# Fitting a minibinder to ribosomal protein uL29

A helical surface that mixes exposed aromatic rings with charged side chains poses a chemical problem: a binder must cover the nonpolar groups while leaving each charge with water or a partner. The target here, bacterial large ribosomal subunit protein uL29, presents such a surface to an 83-residue minibinder.

Target sequence: MYANEIREMTVEEIEQKLEEAHQELFNLRFQTSIGQLKDYSRVKVVRQDVARLKTVAREKGQKL

Starting binder: QSLAEAVMRQPGFSPENISAGSRRRIERVLAELDRRGMSALLRKFVADFEHLRAAGKSPEEIGRIFVKLHREQAEDLDVPFDD

Computed backbone of the complex, before any changes:
């Protein structure tokens, strides 16, 4: 997910995407802990999405 | 009673399985998730505990796993995990 796409979103949509990203990160790490993770690179991608969502939210005057 | 409190009652988080410090750190993360309204994630933690227990993992091992997972989660949430 790219910053220009996030800038088109409302703060509410950004909040929802952040929740979804935190859920996915936990699930990916949980899958690692039980030996079932298939795509280890996905963690880095989702962490990047979290950082971008936070940055754009801050630009819109929100601290998420 | 909150979902965060329900999660904290799981045997993996009892004093014989994780340190008091680790317990307090996890409480901070869960309280923040509760504050953000992340009920689905809190319910998932209960299900994940049951998954590990059904897979034969001891409460002590489950506690170690969840300490690590919640430490990583705290980093992503910008929640202090260390005292």
């Amino acid at each position: 997910m790219y910053a220009n796409e996030i800038r088109e979103m409302t703060v509410e949509e950004i909040e929802q995407k952040l929740e979804e990203a935190h859920q996915e990160l936990f699930n990916l790490r949980f899958q690692t802990s039980i030996g079932q993770l298939k795509d280890y690179s996905r963690v880095k991608v989702v962490r990047q999405d979290v950082a971008r969502l936070k940055t754009v939210a801050r630009e819109k005057g929100q601290k998420l | 009673q909150s979902l965060a409190e329900a999660v904290m009652r799981q045997p993996g988080f009892s004093p014989e399985n994780i340190s008091a410090g680790s317990r307090r750190r996890i409480e901070r993360v869960l309280a923040e998730l509760d504050r953000r309204g992340m009920s689905a994630l809190l319910r998932k933690f209960v299900a994940d505990f049951e998954h590990l227990r059904a897979a034969g993992k001891s409460p002590e091992e489950i506690g170690r796993i969840f300490v690590k997972l919640h430490r990583e989660q705290a980093e992503d949430l910008d929640v202090p995990f260390d005292d």

All structures and outcomes described here are computed rather than measured in an experiment. Each round mutates the best design so far and is compared with it, and only improvements are carried forward.

## Round 1: L41R and F45L

With L41R and F45L in place, the target is predicted to be engaged less well than by the starting design. In binder helix 3, Leu41 originally rests against target Gln23 and Phe26, and Phe45 against the same ring. The mutant cannot be placed reliably. A charge beside this aromatic surface may be costly, but the round does not separate the two mutations.

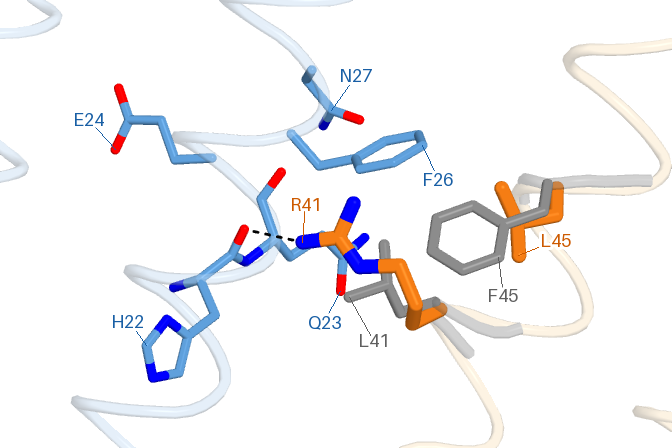
L41R and F45L near target Gln23, Phe26 and Asn27, with old side chains gray, new ones orange and target residues blue. Each close-up shows one of several predicted models, with close polar atoms joined by dashes; some don't hold up in repeat predictions, and the text doesn't count them.

## Round 2: M38I

The M38I variant shows poorer predicted binding. Met38, in a binder loop, touches target Glu19 and His22, whereas isoleucine reaches only Glu19. Binder His70 also loses contact with target Phe26. The shorter, branched side chain probably cannot match methionine's flexible reach.

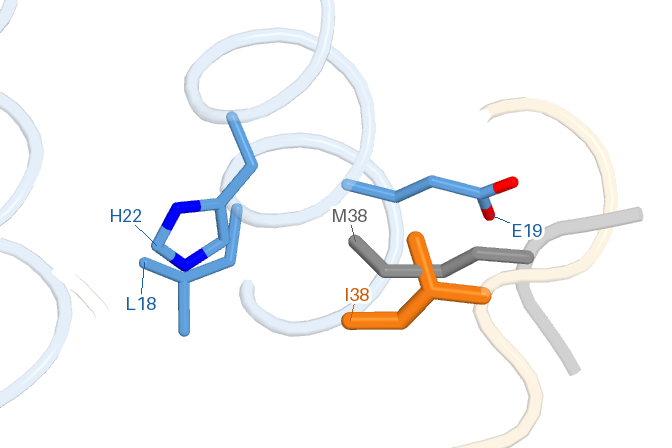
M38I near target Leu18, Glu19 and His22.

## Round 3: D48V and L69V

Together, D48V and L69V leave the modelled complex about as stable as before, so neither is kept. In binder helix 3, Val48 retains aspartate's contact with target Phe30 and adds Phe26. In helix 4, Val69 retains leucine's contacts with target Phe26 and Arg29 but loses Phe30. Binder Gln73 gains a hydrogen bond to the target backbone, while binder Lys44 loses its bond to target Asn27. Gains and losses may cancel.

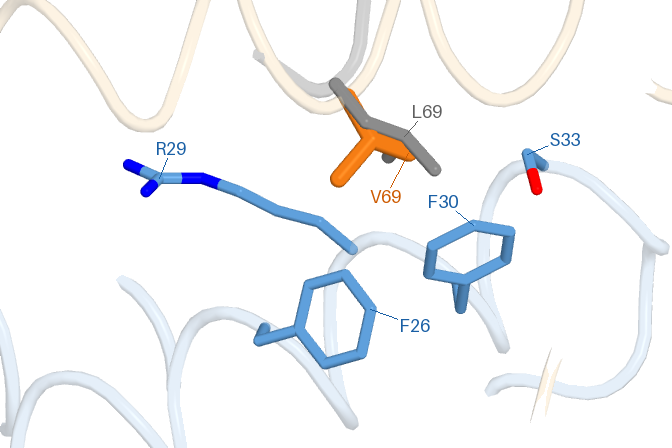
L69V near target Phe26, Arg29 and Phe30.

## Round 4: M38L and D78Q

With M38L and D78Q in place, predicted engagement is far worse than for the starting design. Both positions lie in binder loops, where Met38 meets target Glu19 and His22, and Asp78 forms a salt bridge with target Lys54. Neutral glutamine cannot preserve that charge pair, but without a dependable model of the complex, either mutation could be responsible.

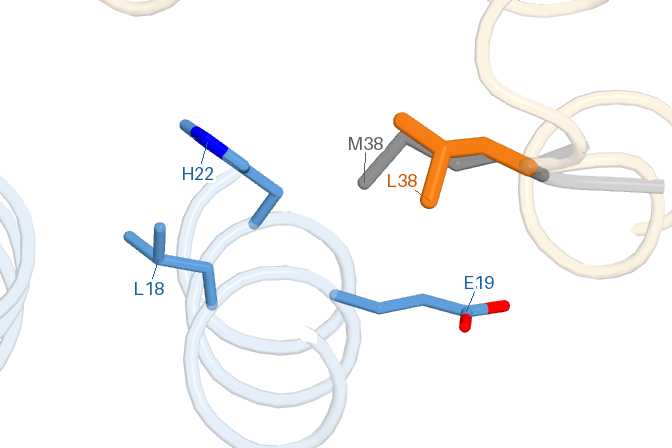
M38L near target Leu18, Glu19 and His22.

## Round 5: H70F

The H70F variant shows better predicted binding and becomes the best design so far. In binder helix 4, both histidine and phenylalanine lie against target Phe26, but the less polar ring is plausibly the better partner. Elsewhere, binder Ala40 and Leu41 gain backbone hydrogen bonds to target Glu19, and binder Lys44 reaches target Phe26, so some benefit may be indirect.

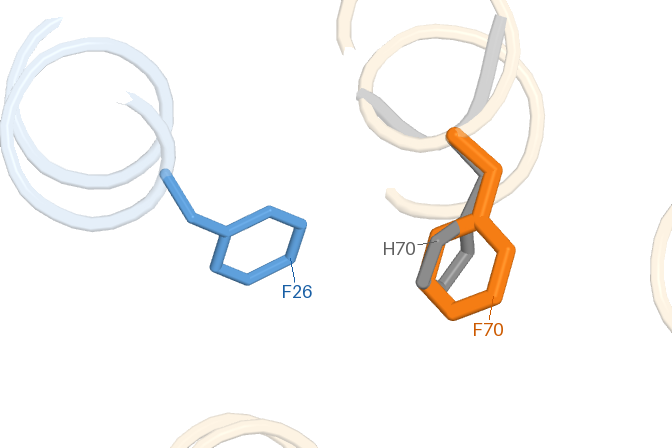
H70F beside target Phe26.

## Round 6: A40M and D76R

Introducing A40M and D76R is predicted to destabilize the complex greatly. Beforehand, Ala40 in binder helix 3 bonds through its backbone to target Glu19. Asp76 in helix 4 forms salt bridges with target Arg29 and Arg47, touches Leu25 and makes a backbone hydrogen bond to Lys54. Another arginine among these positive charges would probably be repelled, although the mutant's placement is uncertain and A40M may contribute.

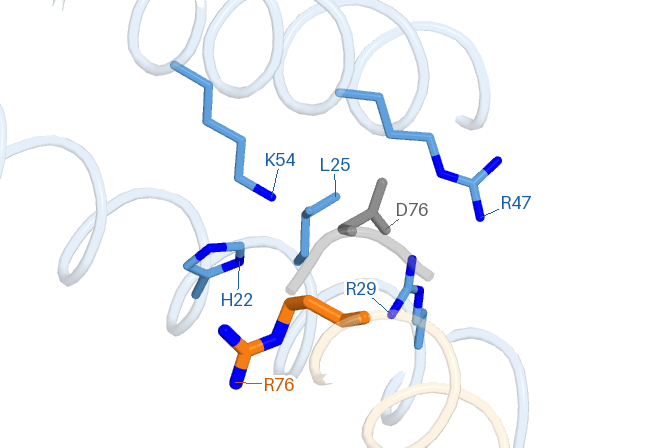
D76R near target Leu25, Arg29, Arg47 and Lys54.

## Round 7: F66L and F70L

With F66L and F70L in place, the target is expected to be engaged less well than by the best design so far. Both phenylalanines of binder helix 4 contact target Phe26, and neither leucine stays in touch with the target. The backbone bonds to target Glu19 also disappear. Hydrophobic character alone seems insufficient for this pair of positions.

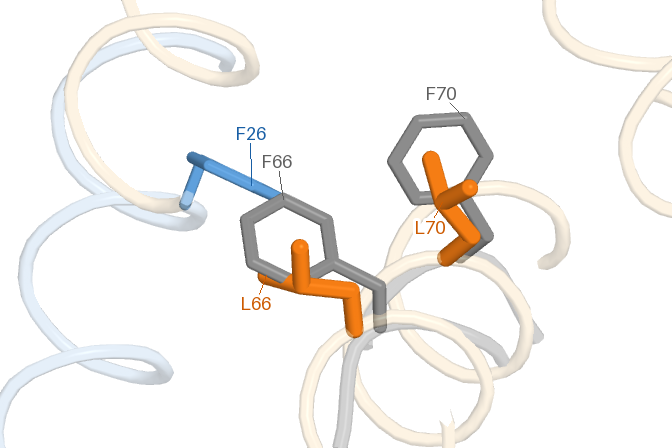
F66L and F70L beside target Phe26.

## Round 8: L52K and D76E

The variant carrying L52K and D76E shows much poorer predicted binding. Lysine puts a charge where Leu52 of binder helix 3 covers target Phe30. Glutamate keeps the charge of binder Asp76, but its extra methylene could misalign the salt bridges to target Arg29 and Arg47. No trustworthy arrangement emerges to distinguish these explanations.

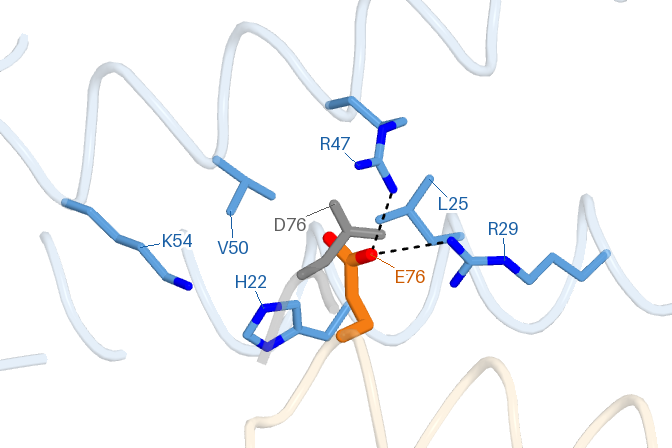
D76E near target Arg29, Arg47 and Lys54.

## Round 9: S39L

S39L leaves the computed stability of the complex essentially unchanged and is not kept. Ser39 in binder helix 3 only grazes target Glu19. Leu39 makes a backbone hydrogen bond to it, and binder Met38 picks up target His22. A backbone bond does not use the leucine side chain, which may explain why the added bulk brings little.

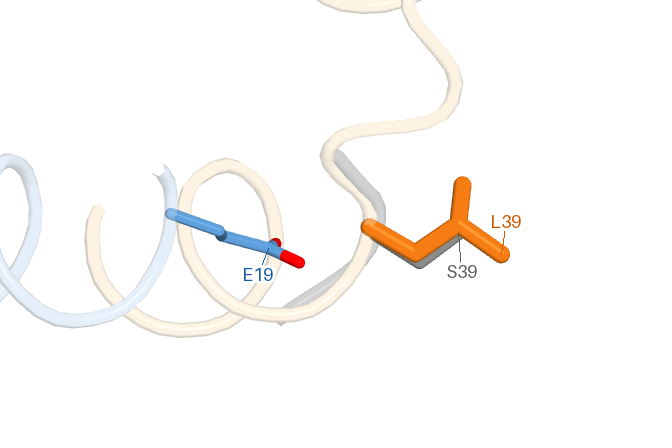
S39L beside target Glu19.

## Round 10: L41K and Q73N

With L41K and Q73N in place, predicted engagement falls far below that of the best design so far. There, binder Leu41 lies against target His22 and Gln23, while Gln73 in helix 4 hydrogen-bonds to target Arg29 and the backbone of His22 and Phe26. Asparagine may be too short for this network, and lysine may pack poorly. The mutant's geometry is too uncertain to tell.

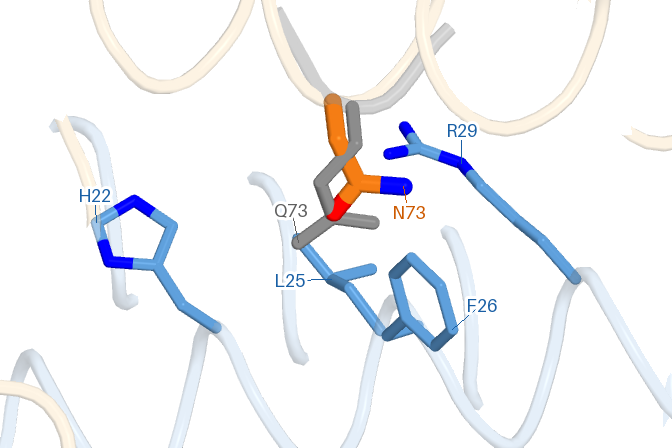
Q73N near target His22, Phe26 and Arg29.

## Round 11: F45R and D48E

The variant with F45R and D48E shows much poorer computed binding. Like the residues they replace, binder Arg45 and Glu48 touch target Phe26 and Phe30, respectively. However, the backbone bonds to target Glu19 vanish, and binder Leu41 leaves target His22. A contact can persist while its chemistry worsens, and burying arginine's charge is one possible cost here.

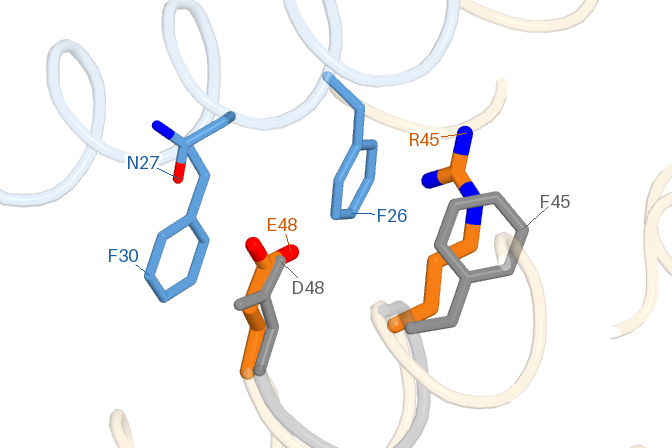
F45R and D48E near target Phe26, Asn27 and Phe30.

## Round 12: L69V

On its own, L69V destabilizes the modelled complex. As in round 3, valine keeps target Phe26 and Arg29 but gives up Phe30. Binder His51 also loses that ring, and new contacts to it from binder Ile65 and Phe66 apparently do not compensate. Valine seems too small, a cost that D48V may have masked earlier.

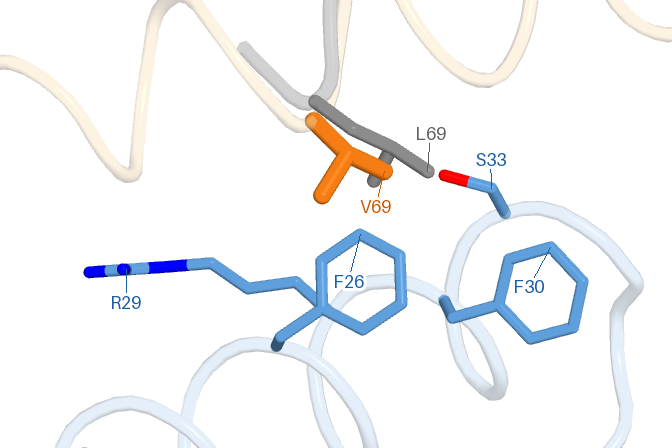
L69V near target Phe26, Arg29, Phe30 and Ser33.

## Round 13: F45L and L69I

With F45L and L69I in place, the target is predicted to be engaged better than by the best design so far, and both mutations join H70F. Binder Leu45 still meets target Phe26, and Ile69, unlike valine, spans target Phe26, Arg29 and Phe30. The backbone bonds to target Glu19 are lost, while binder Leu41 gains a backbone bond to target Gln23 and contact with Phe26. The new shapes may let helix 3 settle differently.

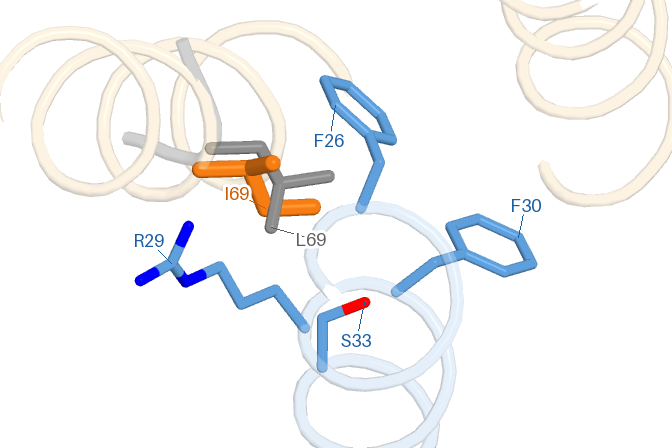
L69I near target Phe26, Arg29 and Phe30.

## Round 14: D48L

The D48L variant shows poorer predicted binding. Leucine touches target Phe30 just as binder Asp48 does, but the backbone bond from binder Leu41 to target Gln23 is lost. The added bulk may disturb the seating of helix 3, so an aromatic neighbor does not automatically call for a hydrophobic residue.

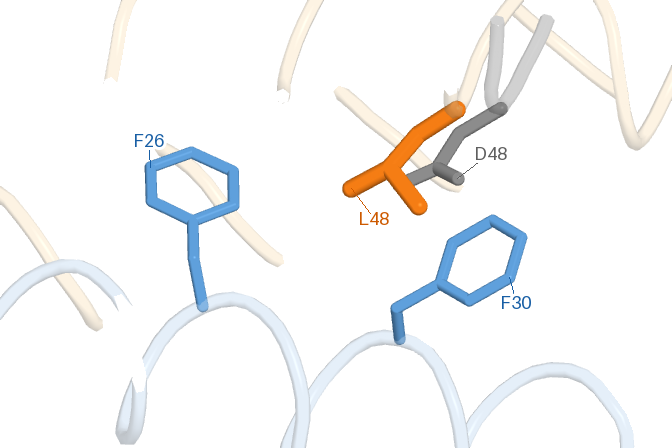
D48L near target Phe26 and Phe30.

## Round 15: F66T and E72Q

Combining F66T and E72Q strongly destabilizes the predicted complex. In binder helix 4, Phe66 contacts target Phe26 and Phe30, whereas threonine makes no lasting contact. Gln72 still lies along target Arg29 but lacks glutamate's salt bridge. Aromatic packing and a charge pair disappear together, so their separate costs are unknown.

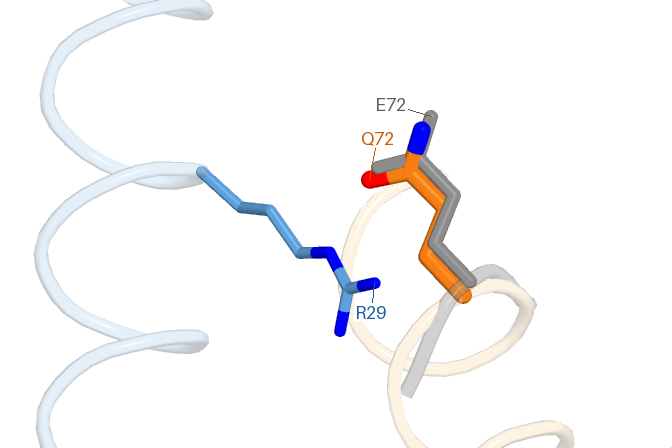
E72Q beside target Arg29.

## Round 16: E72Y and D76I

With E72Y and D76I in place, expected engagement is far worse than for the best design so far. Binder Glu72 and Asp76 both pair with target Arg29, and Asp76 also with Arg47. The mutant has no well-defined binding arrangement, plausibly because neither replacement can balance these positive charges.

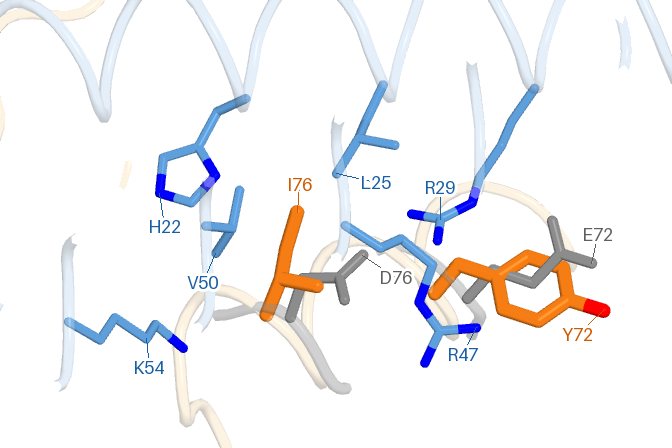
D76I and E72Y near target Leu25, Arg29 and Arg47.

## Round 17: L45F

The L45F variant shows poorer modelled binding, so leucine stays. Either side chain touches target Phe26, but restoring the ring breaks the backbone bond from binder Leu41 to target Gln23. Binder His51 also loses target Phe30, and binder Glu75 its salt bridge with target Arg47. Leucine thus appears to fit better alongside binder Ile69, which hints that L41R was the liability in round 1, although that background differed.

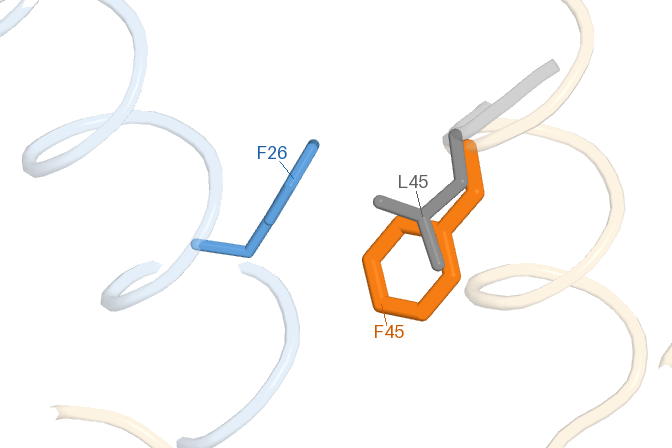
L45F beside target Phe26.

## What the target wants from a binder

The best design overall comes from round 13 and carries F45L, L69I and H70F. It is predicted to bind far better than the start, with a confidently modelled interface.

Final binder: QSLAEAVMRQPGFSPENISAGSRRRIERVLAELDRRGMSALLRKLVADFEHLRAAGKSPEEIGRIFVKIFREQAEDLDVPFDD

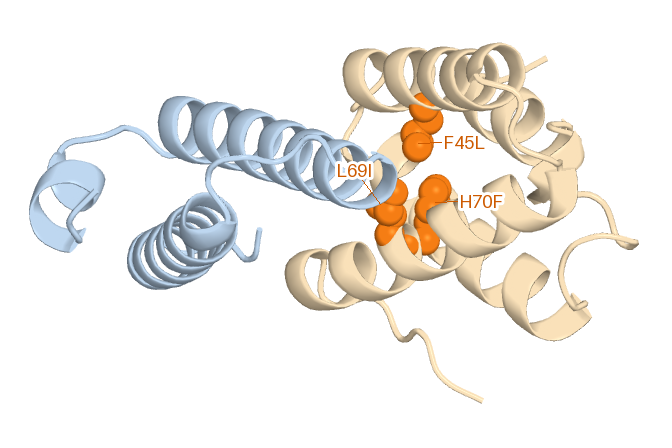
The final complex, with the target pale blue, the binder pale orange and the side chains changed by F45L, L69I and H70F as orange spheres.

The predictions favor a closely fitted nonpolar cover for target Phe26 and Phe30. The binder supplies it with leucines at 41, 45 and 52, isoleucine at 69 and phenylalanines at 66 and 70, while its flexible Met38 reaches target Glu19 and His22. They also favor keeping the binder's polar network: acidic Glu72, Glu75, Asp76 and Asp78 opposite target Arg29, Arg47 and Lys54, and Gln73 bonded to the target backbone. Support for that network comes from modelled contacts and paired mutations, so each member's importance is less certain.

The changes to avoid, on these predictions, are positive charges in the nonpolar cover, removal or reversal of the acidic charges, smaller side chains at binder positions 66, 69 and 70, and leucine at 48. Size and shape appear to matter alongside hydrophobicity, since the favored design meets the same target ring with phenylalanine from position 70 and leucine from position 45.